# Reading an antibody interface through its mutants

Our target is a DUF3168 domain-containing protein. The site we are looking at is a face of beta strands together with the loops around it, and the binder is an antibody Fv.

Here is the target: MYDKILKMLTDTIKQFSDAPIYLDNVMQSSEPFYFVLSVEESMTDNVGQNVQNKAYNVDIALVDSKKDKQLVKSLTESCGAFFNVLNLDGNELFPEDYQTFKTDGIQHINFNVAFPQLIEWSEK

And here is the starting antibody: VH: QVQLVQSGAEVKKPGASVKVSCKASGYTFTSYFMHWVRQAPGQGLEWMGRILLLAGFKKYAPRLQDRVTMTRDTSTSTVYMELSSLRSEDTAVYYCARQPLSGISGELYWGQGTTVTVSS VL: DVVMTQSPLSLPVTLGQPASISCKSSQSLLNSNGKYLLNWFQQRPGQSPRRLIYEASKRDSGVPDRFSGSGSGTDFTLKISRVEAEDVGVYYCMQSDELPFTFGQGTRLEIK

Structure prediction before any mutation:
């Protein structure tokens, strides 16, 4: 599931940008602009007797060493448009608590996606 | 100028836990990874894991994931590494290392190291 | 885990002569962005590690140009064009292409 979430997110970014995407493995980069995609799995509250949500908490950093404010603004808007709804294995996923903010000169986009997991003997 | 100041040396018995702190002094930044790396006496370097300070997202080395916990306090720019169920082979110098997300403007800064000795 | 293998493990060098350290990875370190995510670190006696090289060949800030990195695929080399007394220490390669990050065993550089 984690790898499928990563692929869904990276494929979504690739619909509007050709810039490099780093997946939790950036130690240093010489690229003038890149994304750092960080995803953490967590367990959410039970939503039914045999159903438990898993949440995938997402942070996308838009790292721009050239300080091109128009590029960052355009890509931030594109994130909002393309992450409005996501599709995984035929299921629509809707980002929750979607936030955009800048800190340390870096634009961040943060949200989570929940995907109900049926406990093994559940019918649905 | 950023400095990373780690908590002092610790002596522990097998089975105990240790919690090492790493505080960034100077400017407070949250868009960085804090890595933890340890070095047993006379041995090489072992990457233990890292935490993204802003979001608190963690990745641990699989060998340690059942015993290591990394946390942060963004208001004080402090990261903590806790290692439980200590064994004699956990005797090492523990380093924190700060990797900013911006590769061009960010230097990799290391803490001074914290010696943890596990002995019966 | 990606296994990083350094050679030699001990490297006595005469001052002013070149030195070369090899690092091999158990798999290609080429990432999806076309970069080799191989790093070189120096640890002087009694000090914390210091990064010298990132992306296989890029010198970190403040690193003298007598240090150079090269290589591709699984085979990487750190070279020191003329060894100075301050270069004494242990050198580690580290891959940052795949978690967990892994180091080579280290190469101890000593002056003959």
């Amino acid at each position: 599931m984690y790898d499928k979430i990563l692929k869904m997110l990276t494929d979504t970014i690739k619909q509007f940008s050709d810039a490099p995407i780093y997946l939790d493995n950036v130690m240093q980069s010489s690229e003038p602009f890149y994304f750092v995609l960080s995803v953490e799995e967590s367990m959410t509250d039970n939503v039914g007797q045999n159903v438990q949500n898993k949440a995938y908490n997402v942070d996308i950093a838009l790292v721009d060493s050239k300080k091109d404010k128009q590029l960052v603004k355009s890509l931030t808007e594109s994130c909002g448009a393309f992450f409005n709804v996501l599709n995984l294995d035929g299921n629509e996923l809707f980002p929750e608590d979607y936030q955009t903010f800048k800190t340390d000169g870096i634009q961040h986009i943060n949200f989570n996606v929940a995907f109900p997991q049926l406990i093994e003997w559940s019918e649905k | 100028q950023v400095q990373l100041v780690q908590s002092g040396a610790e002596v522990k018995k097998p089975g105990a836990s240790v919690k090492v702190s790493c505080k960034a002094s100077g400017y407070t930044f949250t868009s960085y990874f804090m890595h933890w790396v340890r070095q047993a006496p006379g041995q090489g370097l072992e990457w233990m894991g890292r935490i993204l300070l802003l979001a608190g997202f963690k990745k641990y080395a699989p060998r340690l994931q059942d015993r290591v916990t990394m946390t942060r306090d963004t208001s004080t720019s402090t990261v903590y590494m806790e290692l439980s169920s200590l064994r004699s082979e956990d005797t090492a110098v523990y380093y924190c290392a700060r990797q900013p997300l911006s590769g061009i403007s960010g230097e990799l800064y290391w803490g001074q190291g914290t010696t943890v000795t596990v002995s019966s | 885990d990606v296994v990083m293998t350094q050679s030699p493990l001990s490297l006595p060098v005469t001052l002013g002569q070149p030195a070369s350290i090899s690092c091999k990875s158990s798999q290609s370190l080429l990432n999806s962005n076309g970069k080799y995510l191989l790093n070189w670190f120096q640890q002087r006696p009694g000090q914390s590690p210091r990064r010298l090289i990132y992306e296989a060949s890029k010198r970190d800030s403040g690193v003298p140009d007598r240090f150079s990195g090269s290589g591709s695929g699984t085979d990487f080399t750190l070279k020191i064009s003329r060894v100075e007394a301050e270069d004494v220490g242990v050198y580690y390669c580290m891959q940052s292409d795949e978690l967990p990050f892994t180091f080579g065993q280290g190469t101890r550089l000593e002056i003959k």

Every structure and binding effect you will meet is computed, and none is measured. Numbering runs sequentially along each chain. I label antibody residues heavy or light, so any other numbered residue is the target's. Each mutant is made from, and compared with, the best design so far, which I call the parent.

## Light Y54W

We begin in the framework, where light Tyr54 rests against the target's Gln28, and we replace it with tryptophan. This mutant's predicted affinity is lower than the parent's. No reliable pose emerges, so we can only infer that the larger ring fits poorly beside that target loop.

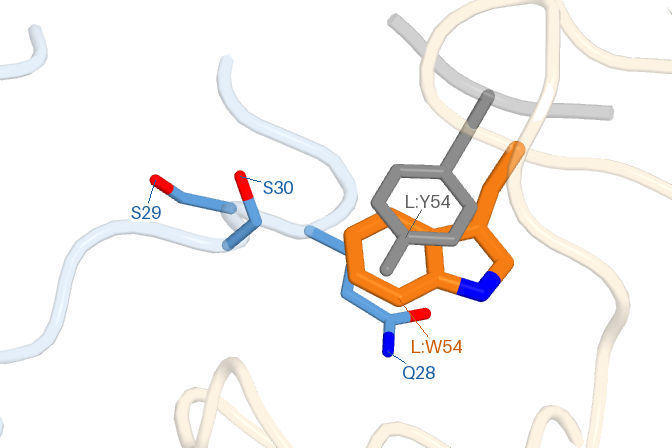
Light Y54W beside target Gln28, Ser29 and Ser30, with the old side chain gray, the new one orange and target residues blue. Here and below, any dashes link polar atoms that lie close in one sampled model; some don't hold up in repeat predictions, and the text doesn't count them.

## Heavy S31G

Heavy Ser31, in CDR-H1, hydrogen-bonds to His108 and the Thr103 backbone, bonds to Asp104 through its own backbone, and touches Ile106. What happens to predicted binding with glycine is that it drops sharply. The new contacts are uncertain, but glycine has no hydroxyl and is more flexible, and either could weaken this network.

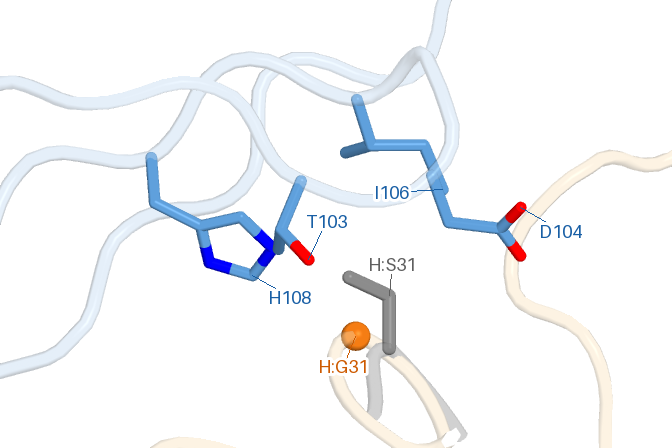
Heavy S31G with target Thr103, Asp104, Ile106 and His108.

## Heavy L54R and light L99Y

Now take a pair. Heavy Leu54, in CDR-H2, lies against Phe101, Thr103 and His108, while light Leu99, in CDR-L3, just grazes Asp24. According to the prediction, the arginine and tyrosine mutant binds worse than the parent. It cannot be placed with confidence. A charge may sit badly against that aromatic patch, though the tyrosine could also be responsible.

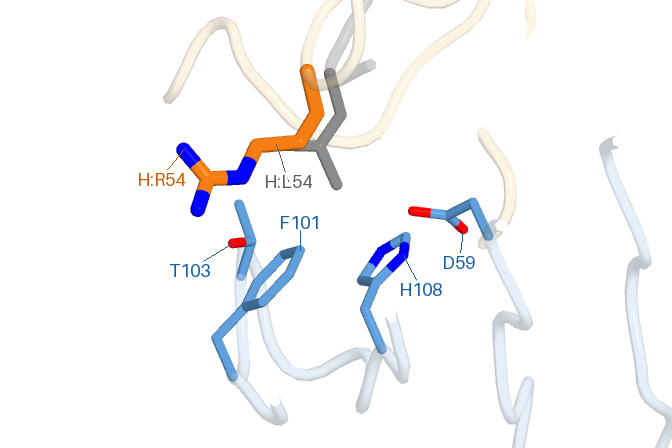
Heavy L54R with target Asp59, Phe101, Thr103 and His108.

## Heavy S31W and heavy F57K

Here tryptophan replaces the hydrogen-bonding heavy Ser31, and lysine replaces heavy Phe57, which reaches from CDR-H2 across Ser38, Glu40 and Asn57 through Asp59. Bearing these mutations, the antibody is expected to bind far less strongly. Without a trustworthy pose, I can only suggest crowding by the tryptophan, lost packing on the strands, or both.

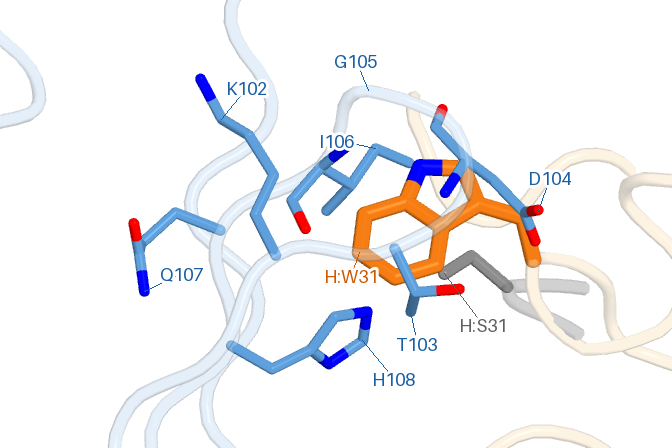
Heavy S31W, overlaid on the parent's pose, near target Thr103, Asp104 and His108.

## Heavy Q99S and heavy G103N

Move to CDR-H3. Heavy Gln99 touches Met27 and hydrogen-bonds to its backbone, while the backbone of heavy Gly103 bonds to Gln28 and Tyr34. With serine and asparagine there, computed affinity is far lower than the parent's. The pose is unresolved. Serine may be too short to reach Met27, but this pair cannot isolate that effect.

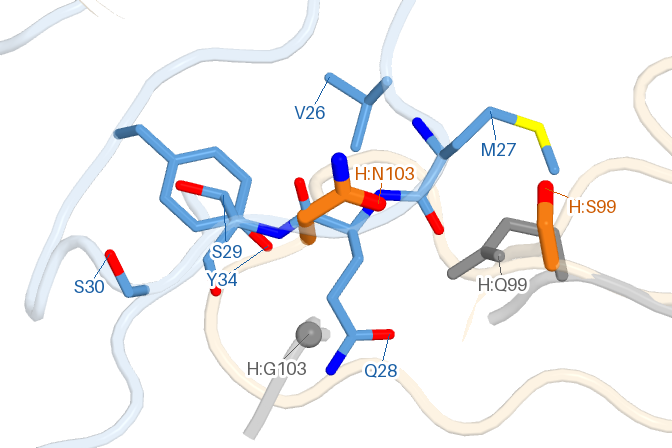
Heavy Q99S and G103N, overlaid on the parent's pose, near target Met27, Gln28 and Tyr34.

## Heavy L54I and heavy L101R

Heavy Leu54, against Phe101 and His108, becomes isoleucine, and heavy Leu101, whose backbone bonds to Tyr34, becomes arginine. Modelled binding goes down steeply, and no dependable complex forms. Isoleucine branches closer to the backbone, and arginine brings a charge near hydrophobic strand residues, so either might disturb the fit.

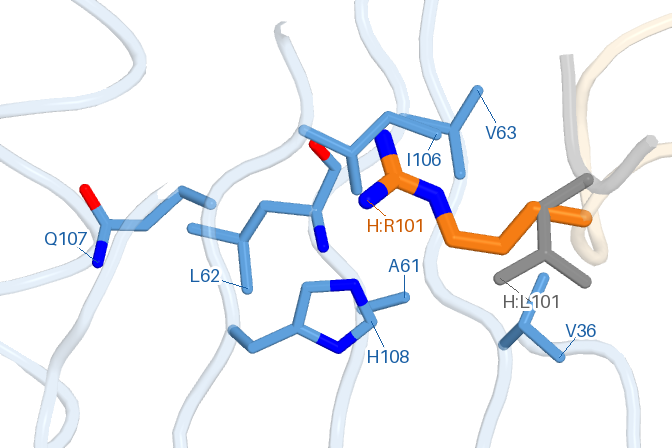
Heavy L101R, overlaid on the parent's pose, near target Val36, Ala61, Val63 and Ile106.

## Light D97L

Light Asp97, in CDR-L3, hydrogen-bonds to Asn25 through its backbone. According to the prediction, the leucine mutant binds better than the parent, so we carry it forward.

The leucine itself makes no lasting target contact, and local contacts therefore don't explain the gain. Elsewhere, heavy Ser31 adds a hydrogen bond to Asp104, heavy Lys58 a salt bridge to Glu40, and light Asn33 a hydrogen bond to Glu31. Perhaps shedding a negative charge suits this acidic site.

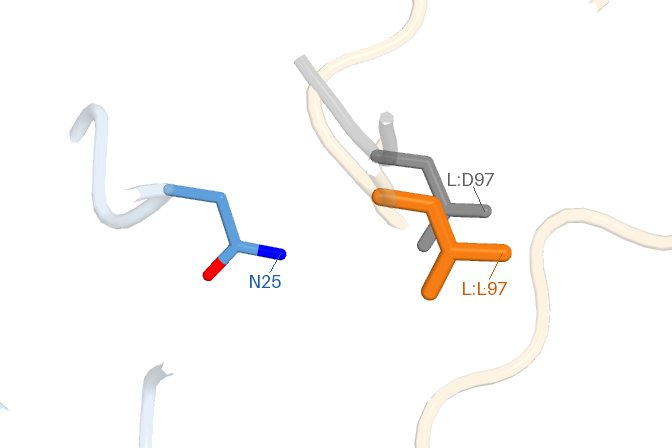
Light D97L beside target Asn25.

## Heavy F33L and heavy L108F

In this parent, heavy Phe33 of CDR-H1 presses on Asp24 and Val36, and heavy Leu108 of CDR-H3 meets Met27. With their side chains exchanged, the antibody is predicted to bind much less strongly. We have no firm pose, but losing one ring could leave a gap, and adding the other could crowd Met27.

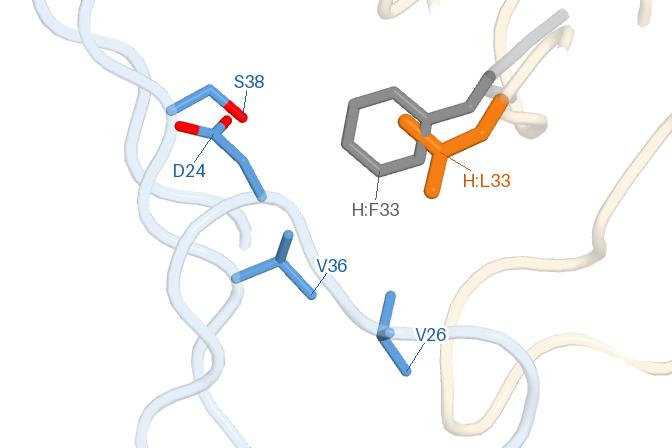
Heavy F33L, overlaid on the parent's pose, near target Asp24, Val26, Val36 and Ser38.

## Heavy S31K and heavy G103D

What about charges? Lysine replaces heavy Ser31, which bonds to Asp104 and His108, and aspartate replaces heavy Gly103, which bonds to Gln28 and Tyr34. Computed binding falls a long way, and the placement becomes uncertain. Lysine may simply not fit, even with Asp104 nearby, and the aspartate may be repelled by Glu31.

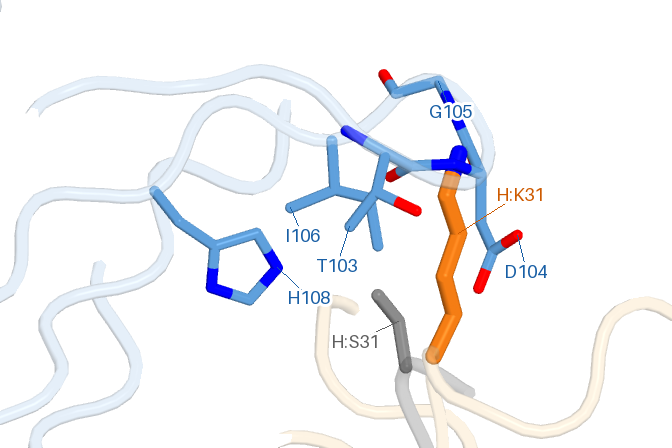
Heavy S31K, overlaid on the parent's pose, near target Thr103, Asp104 and His108.

## Heavy F57Y and heavy Q99V

Heavy Phe57, lying across the strands from Ser38 to Asp59, gains a hydroxyl, and heavy Gln99, against Met27, becomes valine. The prediction has this mutant binding far worse than the parent, with no convincing pose. Valine may leave Met27 poorly covered, or the hydroxyl may lack room on the strands.

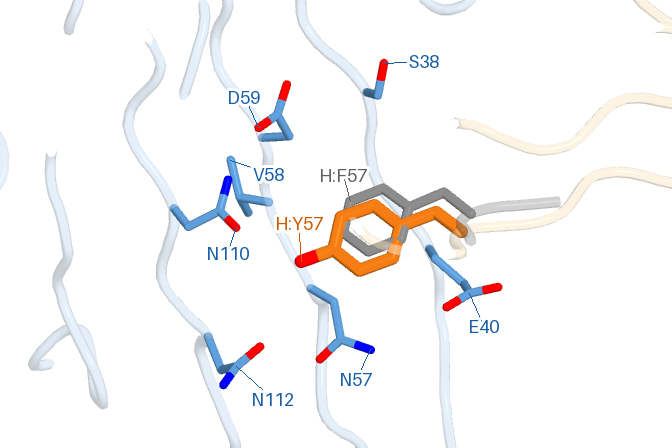
Heavy F57Y with target Ser38, Glu40, Asn57 and Asp59.

## Heavy H35V and heavy Q99M

Both positions face Met27: heavy His35, in CDR-H1, only brushes it, while heavy Gln99 sits against it. Bearing valine and methionine, the antibody is expected to bind far more weakly. Its contacts cannot be read reliably. Both mutations remove polar groups, which I suspect help shape the pocket around Met27.

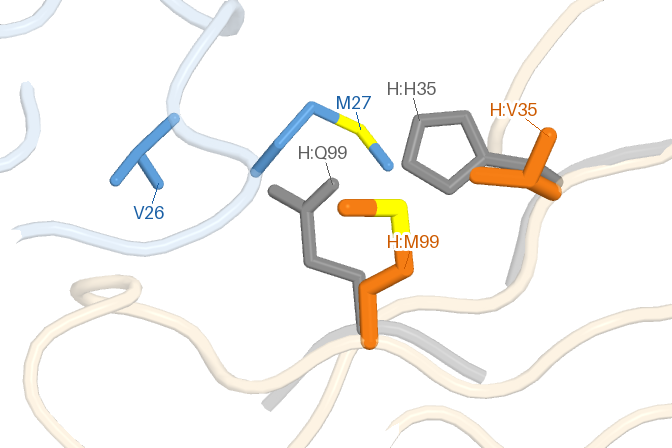
Heavy H35V and Q99M, overlaid on the parent's pose, near target Val26 and Met27.

## Heavy L54M and heavy G103N

Heavy Leu54, on Phe101, Thr103 and His108, becomes methionine, and heavy Gly103, bonded to Gln28 and Tyr34, becomes asparagine. Predicted affinity is higher than the parent's, and this mutant takes its place.

The methionine keeps Phe101 and His108 and trades Thr103 for Asp59. The asparagine gives up Gln28, keeps the bond to Tyr34, leans on that residue, and hydrogen-bonds to the backbones of Ser29 and Glu31. Heavy Phe33 also picks up Val26, although the bonds that arrived with light D97L disappear.

Flexible packing and a better grip on the loop could both contribute. Notice that heavy G103N also appeared beside Q99S, which makes that serine the likelier cause of the earlier loss.

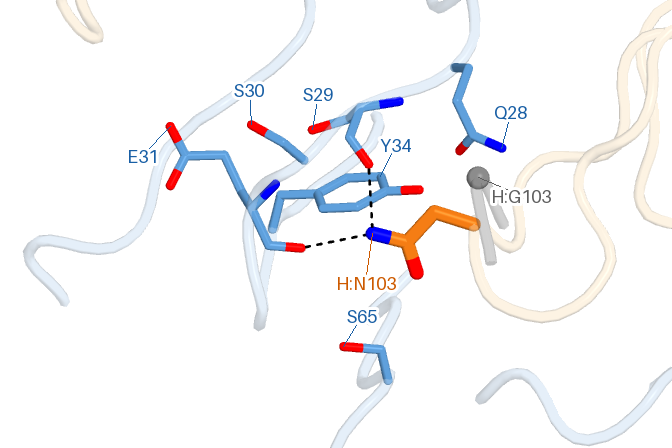
Heavy G103N with target Gln28, Ser29, Glu31 and Tyr34.

## Heavy F57L and light N31F

Leucine replaces heavy Phe57 on the strands, and phenylalanine replaces light Asn31, a CDR-L1 residue that scarcely reaches Tyr22. What happens to modelled binding is that it goes up, so both mutations stay.

Heavy Leu57 retains Ser38, Glu40, Asn57 and Asp59, dropping only Val58, and light Phe31 settles against Pro20 and Tyr22. Heavy Leu52 now meets Asp59, heavy Lys58 regains its salt bridge, and the heavy Gly106 backbone bonds to Gln28, while light Ser96 leaves Met27. Aromatic rings pair well with proline and tyrosine, which may explain the gain, but the leucine could share the credit.

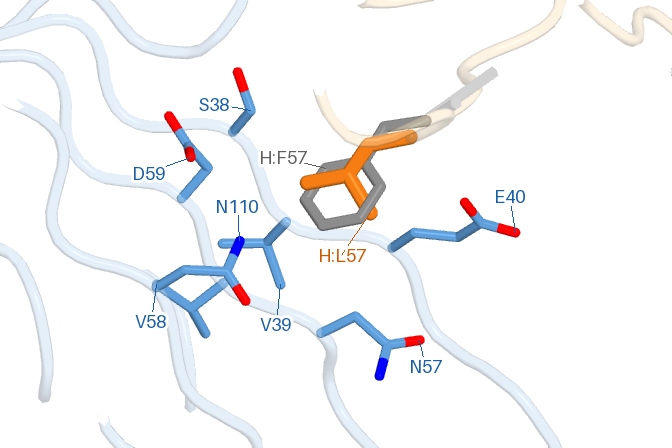
Heavy F57L with target Ser38, Glu40, Asn57 and Asp59.

## Heavy G106T

Heavy Gly106, in CDR-H3, makes that backbone bond to Gln28. According to the prediction, the threonine mutant binds worse, and we keep the parent. Threonine touches Gln28, but the hydrogen bond is gone. Heavy Thr30 gains a bond to Thr103, yet heavy Phe33 loses Asp24 and heavy Met54 loses Phe101 and His108. The added bulk may shift the whole antibody.

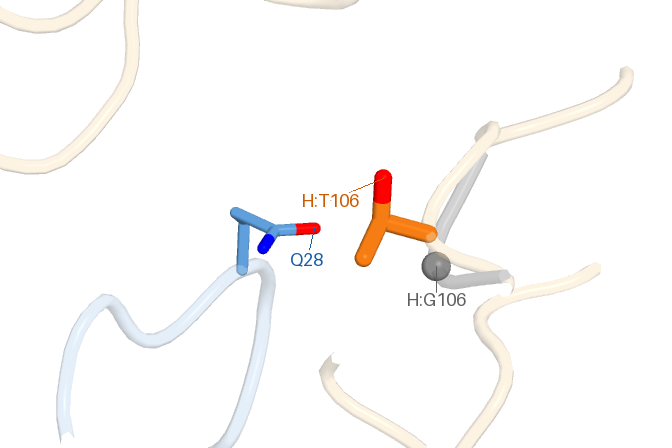
Heavy G106T beside target Gln28.

## What this target wants

The best design carries heavy L54M, F57L and G103N with light N31F and D97L, and is predicted to bind far better than the start, in a confidently modelled complex.

Here is its sequence: VH: QVQLVQSGAEVKKPGASVKVSCKASGYTFTSYFMHWVRQAPGQGLEWMGRILLMAGLKKYAPRLQDRVTMTRDTSTSTVYMELSSLRSEDTAVYYCARQPLSNISGELYWGQGTTVTVSS VL: DVVMTQSPLSLPVTLGQPASISCKSSQSLLFSNGKYLLNWFQQRPGQSPRRLIYEASKRDSGVPDRFSGSGSGTDFTLKISRVEAEDVGVYYCMQSLELPFTFGQGTRLEIK

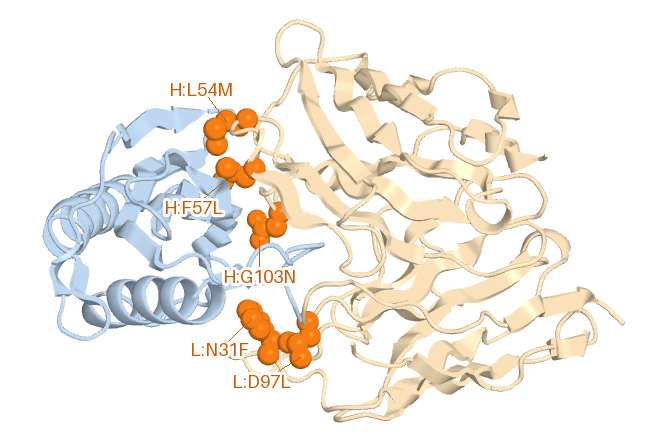
The whole final complex, with the target pale blue, the antibody pale orange and side chains that differ from the start as orange spheres.

So what do the predictions favor? Beside Asp104 and His108, they favor a small hydrogen-bonding serine at heavy 31. Across the strands, they favor hydrophobic side chains: heavy Phe33, Met54 and Leu57. Around Met27, they favor keeping heavy Gln99, flanked by light Met94 and light Phe101. Further along that loop, they favor hydrogen bonds from heavy Asn103 and the backbone of heavy Gly106. At the rim, they favor an aromatic ring at light 31 and leucine over aspartate at light 97.

They argue against glycine at heavy 31 and extra bulk at light 54 or heavy 106. More tentatively, because these mutations come in pairs, they also argue against replacing heavy Gln99 or putting charges at heavy 31, 54, 57, 101 or 103.